Engineer: The target is a DUF1840 domain-containing protein from Legionella: MLVTFRCDVYPDITMLDDVAIPLLKIMGHSGSVPGAIIAKDVPAALTRLKSAFKQENNSAELTISNPQSEEEDEDVSLETHAFPLIELFSCAAKEKCNILWDKGTKVPF

The starting nanobody, numbered sequentially, is: EVQLVESGGGLVQAGGSLRLSCAASGFTASNYIETWYRQAPGKEREWVAAINKDGKLRYADSVKGRFTISRDNSKNTVYLQMNSLKPEDTAVYYCNVIDILAPGLYLHYWGQGTQVTVSS

The predicted pose of the binder on its target:
Amino acid sequence: MLVTFRCDVYPDITMLDDVAIPLLKIMGHSGSVPGAIIAKDVPAALTRLKSAFKQENNSAELTISNPQSEEEDEDVSLETHAFPLIELFSCAAKEKCNILWDKGTKVPF
Amino acid sequence: EVQLVESGGGLVQAGGSLRLSCAASGFTASNYIETWYRQAPGKEREWVAAINKDGKLRYADSVKGRFTISRDNSKNTVYLQMNSLKPEDTAVYYCNVIDILAPGLYLHYWGQGTQVTVSS
């Protein structure tokens, strides 16, 4: 099943539900489809999403405590899908827009 | 940064023809689909036609044989030639580019739309 995320200030993002639902849960949402996050709650959701992936990009000088690397492939795939979603949430937080998602339509081809 | 601008809409009598254009700028994807959608008042937006990066074409059943999608890469422009127009073709027509970031991961850019009205 495809899930499409929308806000007024960013292009729509479509991804598979086996990626979309875990990302929603990382942001503190139930993972229900369809759903919405209202503008006032978007900054908190964005913070949770960024924090989940922050350690791999920025924390080299501060992180010493637990160098565990047992499950690298799933984290990398989820992180790759998270990047455009972080951009959408960042724009929505800045412009104070709601974010909505629902079942996506099939892409031609 | 990516901008899609539709033009060529207007009022036409049934049986007539229009050619829509979609000029793209700021778009640099290597794997993409260029599409037209339409939305009539009170209806959901529906897919009309598509052309992929390799030039393969697809059409909705309701427009096959009447509509032709084409692309001019030298102008970064996609066209929708609409022939034998019917009143039920009345809608706002939207240009849409789908950037395929990865399998199952898509980014959709939308134009503002151009009105097509077909009078009987």

Analyst: All structures here are modeled, so every binding effect is a prediction rather than a measurement.

Engineer: If the binder carries I98M/P103N/L105F, does binding get stronger?

Analyst: No, it is predicted to weaken. In CDR3, Met98 adds target Pro108, Asn103 leans more on target His81, and Phe105 adds target Val19, while binder Ala50 loses target Phe109. These mostly added contacts don't explain the decline, and the starting sequence remains the working design.

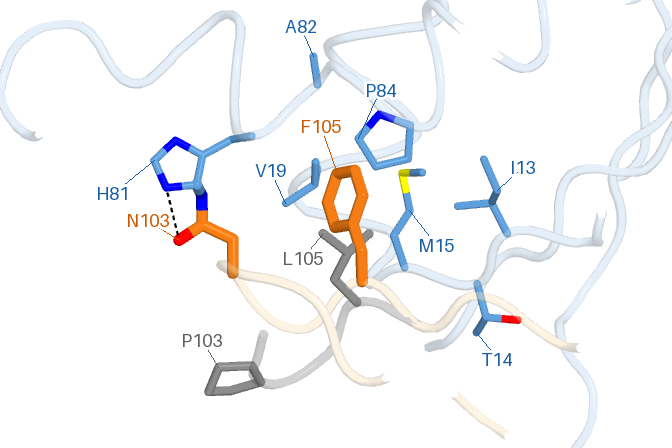
L105F and P103N near target Met15, Val19, His81 and Pro84, with old side chains gray, new ones orange and target residues blue. The close-ups each come from a single predicted structure, whose polar contacts are dashed; the discussion ignores those that don't recur across predictions.

Engineer: Does I51L damage the interface?

Analyst: No, predicted binding holds about level. Either side chain at this CDR2 position only grazes target Phe109, so reshaping it probably matters little. Ile51 stays.

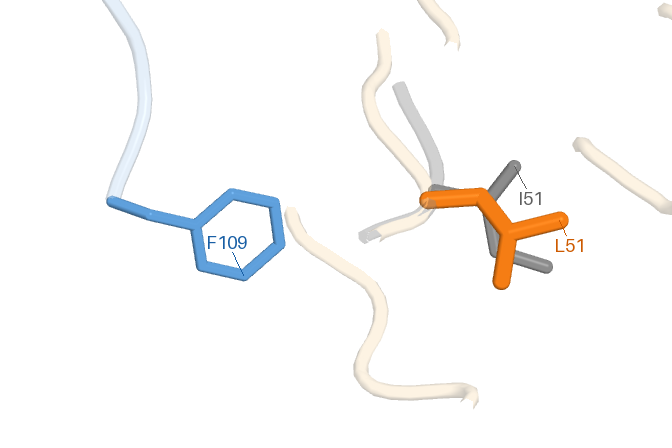
I51L beside target Phe109.

Engineer: Does L105K weaken or strengthen the grip?

Analyst: It weakens the predicted grip sharply, leaving no reliable pose. Binder Leu105 rests against target Met15, His81 and Pro84, a largely nonpolar patch where burying a charge is probably costly.

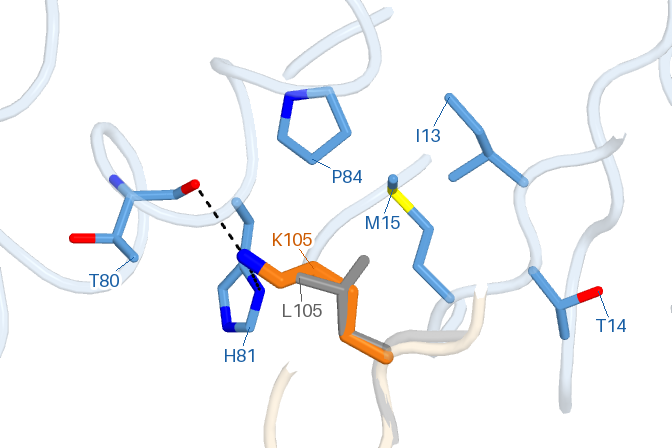
L105K near target Met15, His81 and Pro84.

Engineer: Would T35Y make binding stronger?

Analyst: No, the model has it weakening. Thr35 in CDR1 only brushes target Pro108, whereas tyrosine contacts target Val107 and Pro108 and hydrogen-bonds to the latter's backbone. However, binder Ala50 loses Pro108 and binder Tyr106 loses Val107, so the ring may displace useful packing.

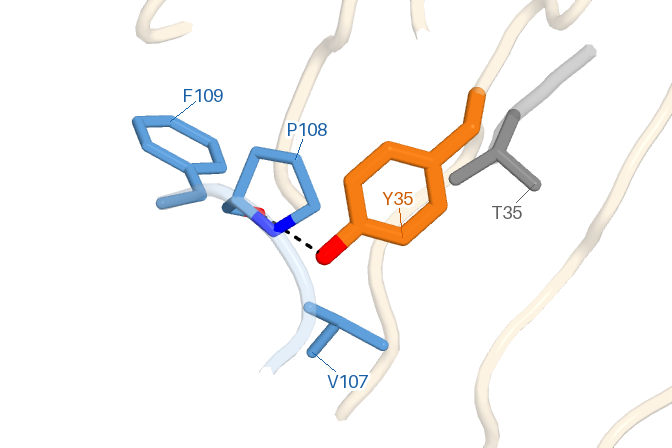
T35Y beside target Val107, Pro108 and Phe109.

Engineer: Does I51W/L105I/Y106R harm the interface?

Analyst: Yes, binding likely suffers badly. Trp51 still only skims target Phe109, and Ile105 loses target Met15. Arg106 keeps the backbone hydrogen bond to target Thr14 and adds a bond to the target's Phe109 backbone, but gives up tyrosine's packing against Thr14. Thinner CDR3 packing may be responsible.

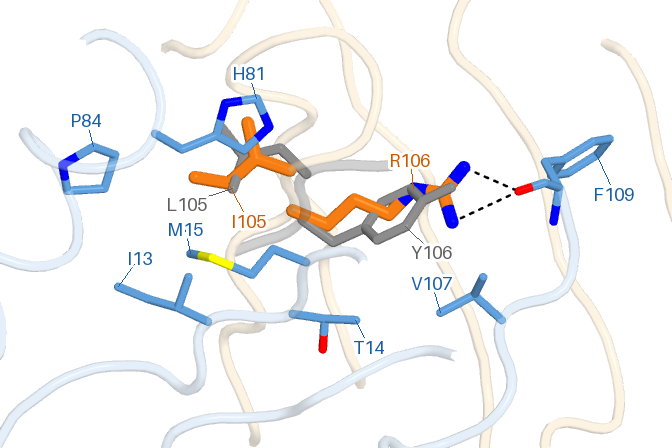
L105I and Y106R near target Thr14, Met15, Val107 and Phe109.

Engineer: Which way does L105N/Y106A move the grip?

Analyst: Toward much weaker predicted binding, with no dependable pose. Asparagine puts a polar group in leucine's nonpolar site, and alanine removes the ring lying against target Thr14 and Val107. Either could hurt.

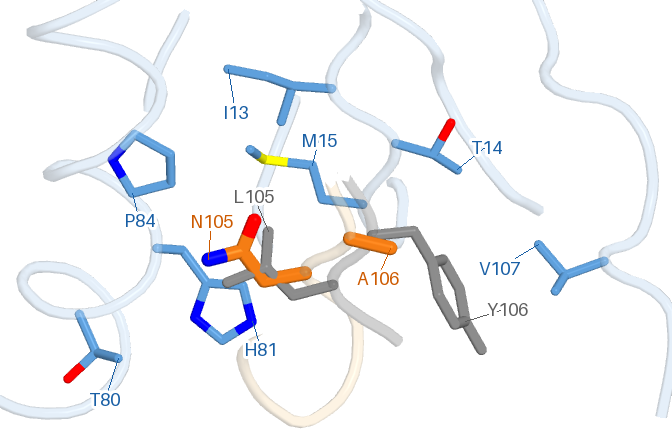
L105N and Y106A laid onto the earlier pose, near target Thr14, Met15, His81 and Val107.

Engineer: With N52V/G104D/L107Y, does binding get stronger?

Analyst: No, it is expected to fall steeply, and the model cannot place the binder confidently. The original Asn52 contacts target Phe109, Gly104 skims target Leu2 and Thr14 through Leu16, and Leu107 lies against target Pro11 and Ile13. A charge at binder 104 or crowding at 107 could be at fault.

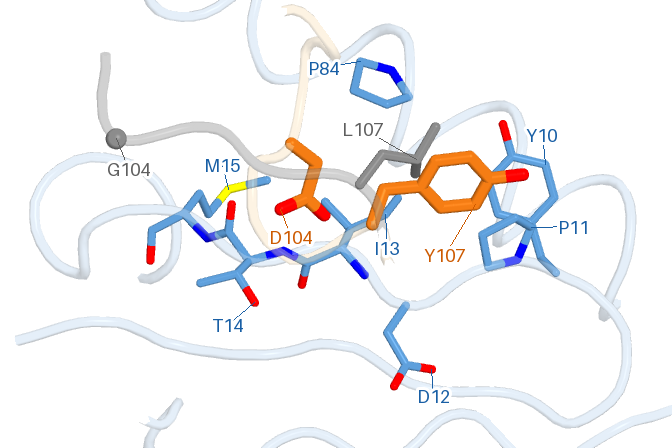
L107Y and G104D laid onto the earlier pose, near target Pro11, Ile13 and Met15.

Engineer: Can you tell me whether I51V/N52I/L107K damages the interface?

Analyst: It likely does, severely, and no convincing pose emerges. Lysine brings charge to binder Leu107's nonpolar contacts with target Pro11 and Ile13. That is a plausible cause, though the CDR2 swaps beside target Phe109 may contribute.

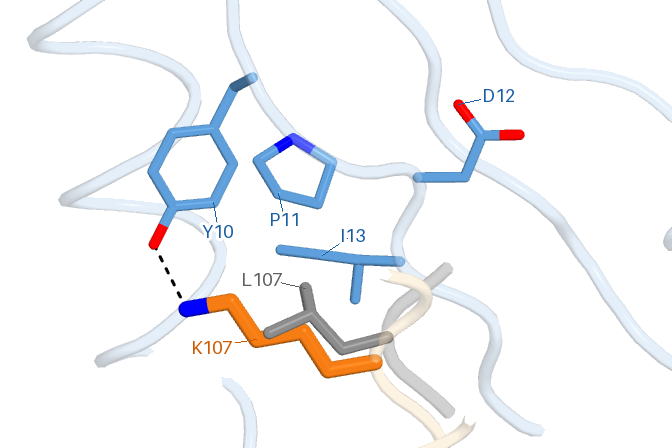
L107K near target Pro11 and Ile13.

Engineer: Does N52K weaken or strengthen the grip?

Analyst: It strengthens the predicted grip and enters the working design. Like asparagine, Lys52 lies against target Phe109. Binder Thr35 and Ile98 now pack against target Pro108, and binder Arg58 hydrogen-bonds to that proline's backbone, suggesting that the target's tail settles more snugly.

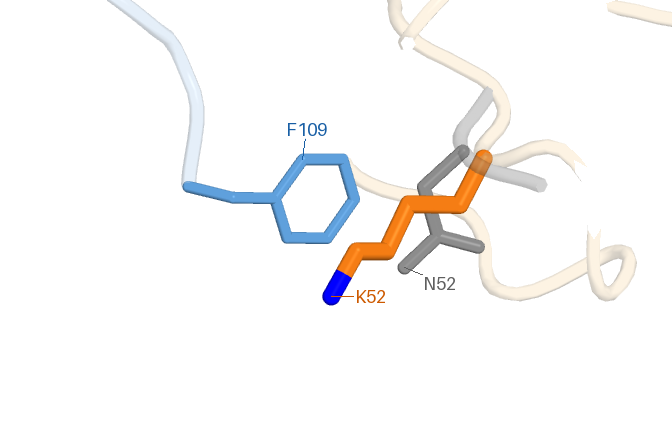
N52K beside target Phe109.

Engineer: If we add G104S/L105Q/Y109L, does binding get stronger?

Analyst: No, predicted binding is far weaker, in a different pose. Gln105 lacks leucine's hold on target Met15, Thr80, His81 and Pro84. Leu109 loses tyrosine's contact with target Pro11, which Ser104 now grazes. Losing both anchors may let the loop shift.

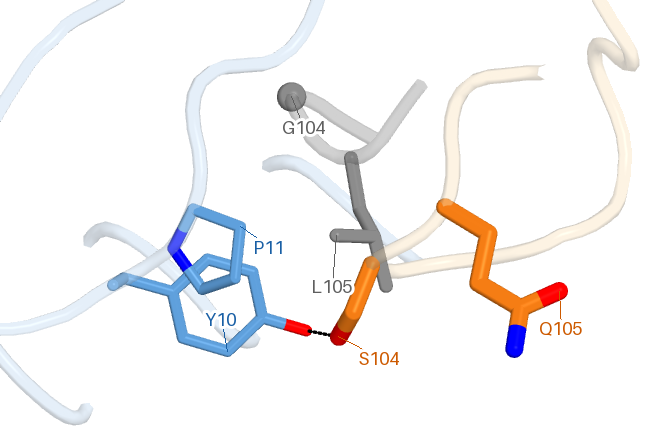
L105Q and G104S near target Tyr10 and Pro11, with the old binder laid onto the new pose.

Engineer: Does T35D/G104L/Y109K damage the interface?

Analyst: Yes, binding likely suffers greatly, with no trustworthy pose. Charges replace binder Thr35 and Tyr109, which rest against target Pro108 and Pro11 respectively, and prolines offer no countercharge. Leu104 adds bulk near target Leu16, but its share is unclear.

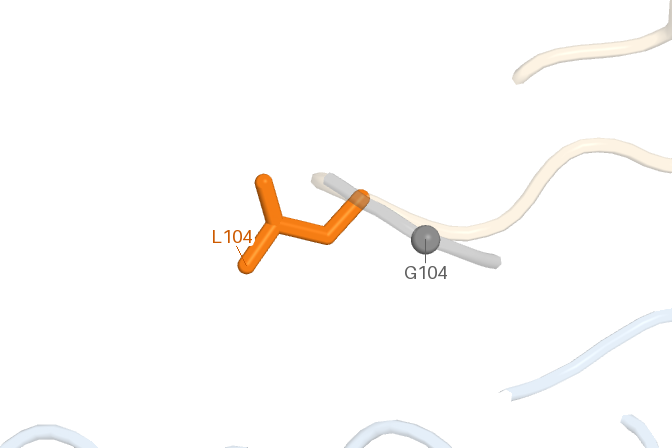
G104L laid onto the earlier pose, with no target residue close enough to draw.

Engineer: Does I33W/G104Y loosen or tighten the grip?

Analyst: It tightens it in the model, and both swaps join the working design. Tyr104 packs against target Leu16, which glycine only brushed. Trp33 in CDR1 keeps isoleucine's contact with target Phe109, whose other binder partners shift from Lys52 and Arg58 to Ile98, Ile100 and Tyr106. Better nonpolar packing may explain the gain, but neither swap can claim it alone.

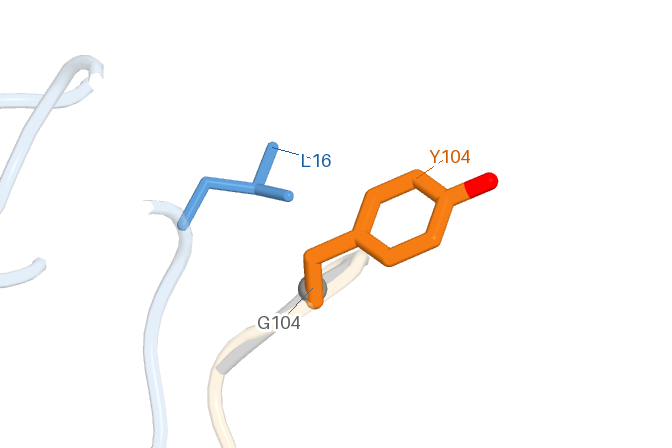
G104Y beside target Leu16.

Engineer: Would L105Q/Y109E make binding stronger?

Analyst: No, it is predicted to weaken drastically, with no credible pose. Polar side chains replace binder Leu105 against target Met15 and the helix bearing His81, and binder Tyr109 against target Pro11. Both sites probably prefer nonpolar surface.

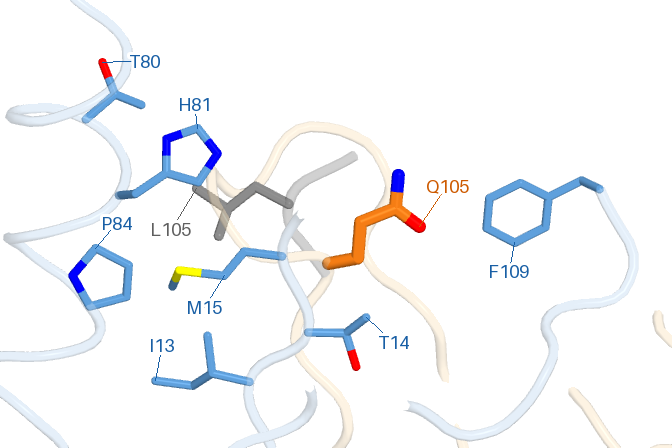
L105Q laid onto the earlier pose, near target Met15, Thr80, His81 and Pro84.

Engineer: Does I98V/Y104T hurt the interface?

Analyst: Yes, binding likely suffers. Val98 keeps target Phe109 but loses target Val107, while Thr104 still meets target Leu16 with a smaller side chain. Reduced coverage at either site could explain it.

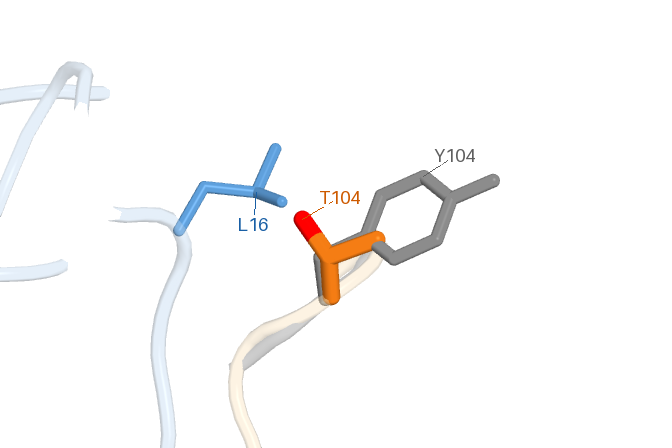
Y104T beside target Leu16.

Engineer: Does W33I/K52L/H108F weaken or strengthen the grip?

Analyst: It strengthens the computed grip, and this variant becomes the working design. The restored Ile33 still contacts target Phe109, and Leu52 grazes target Pro108 and Phe109, where lysine had lost steady contact. Binder Phe108 keeps the backbone bond to target Asp12 and trades histidine's hydrogen bond to target Thr14 for packing against target Asp12, Thr105 and Val107. That trade may help, though it isn't isolated.

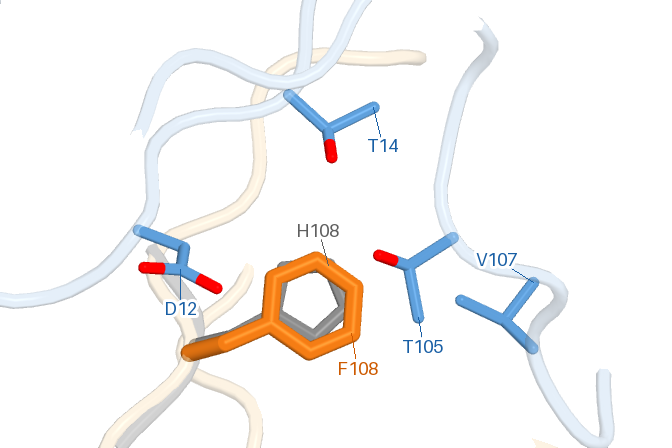
H108F among target Asp12, Thr14, Thr105 and Val107.

Engineer: If the binder carries L52V/I100L/L105F, does binding get stronger?

Analyst: No, predicted binding weakens greatly. Val52 no longer brushes target Phe109, while Leu100 retains that contact. Phe105 adds target Pro84, but binder Leu101 loses it. Binder Tyr104 also leaves target Leu2, and binder Trp47 loses its bond to the target's Val107 backbone. The larger ring may disturb the loop's fit.

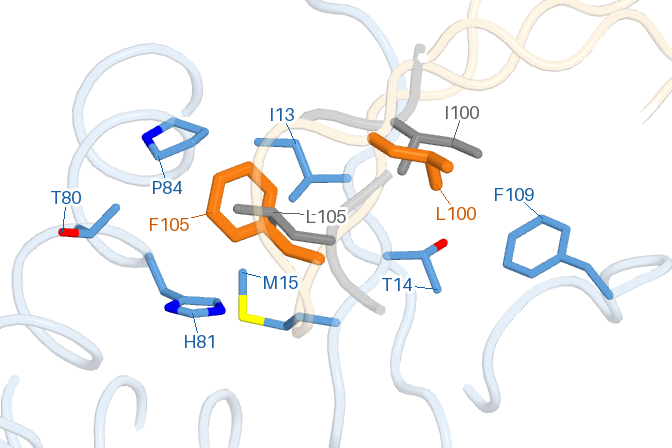
L105F and I100L near target Met15, His81, Pro84 and Phe109.

Engineer: Does I33L/Y106N/Y109S damage the interface?

Analyst: Yes, binding likely suffers heavily, and the pose is uncertain. Leu33 is a conservative swap beside target Phe109. The others remove the binder rings covering target Thr14, Val107, Phe109 and Pro11, which seems the likelier cause.

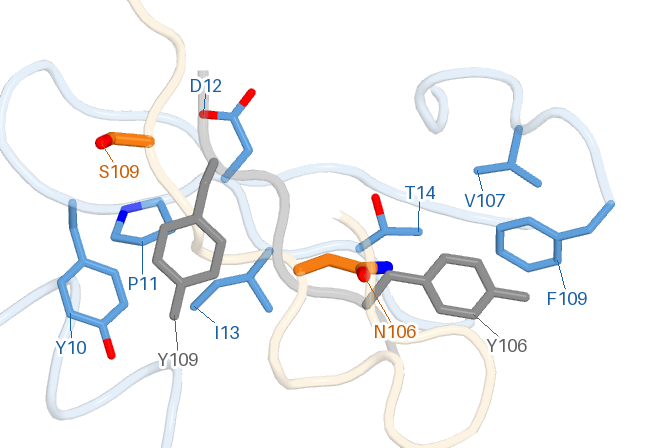
Y106N and Y109S laid onto the earlier pose, near target Pro11, Thr14, Val107 and Phe109.

Engineer: Which design comes out best?

Analyst: The one carrying N52L/G104Y/H108F, with a confidently modeled interface and far better predicted binding than the start: EVQLVESGGGLVQAGGSLRLSCAASGFTASNYIETWYRQAPGKEREWVAAILKDGKLRYADSVKGRFTISRDNSKNTVYLQMNSLKPEDTAVYYCNVIDILAPYLYLFYWGQGTQVTVSS

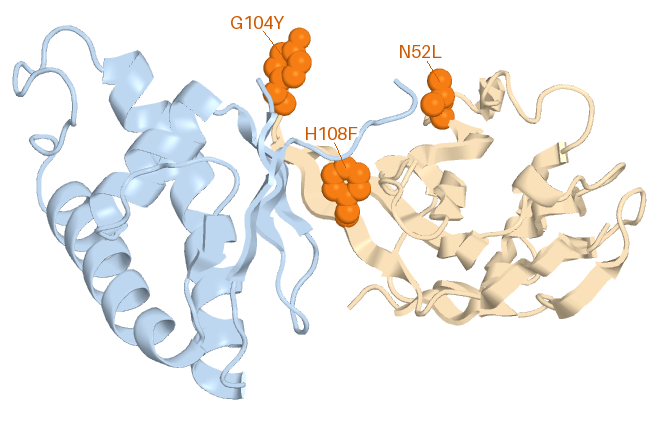
The final complex, with the target pale blue, the binder pale orange and side chains that differ from the start as orange spheres.

Engineer: What does this target want from a binder?

Analyst: The predictions favor a CDR3 that pairs with the target's strand, through backbone bonds from binder 106 to Thr14 and binder 108 to Asp12. Around that pairing, they favor leucines at binder 105 and 107, against target Met15, His81 and Ile13, and aromatic rings at binder 104, 106, 108 and 109. Apart from Leu105, those side-chain preferences rest on combined swaps.

The target's tail calls for nonpolar cover, with binder Ile33, Ile98 and Ile100 around its Phe109, and binder Trp47 and Ala50 against its Pro108. Binder Tyr37, Trp47 and Arg58 hydrogen-bond to the tail's backbone, while binder Glu44 forms a salt bridge with target Lys103 and binder Trp110 bonds to target Asp12.

The predictions argue against charge at binder 105 and tyrosine at 35. Less directly, they disfavor other replacements for Leu105, swapping Leu107, and removing the tyrosines at 106 or 109. Extra contacts alone don't ensure better predicted binding, especially when existing ones are displaced.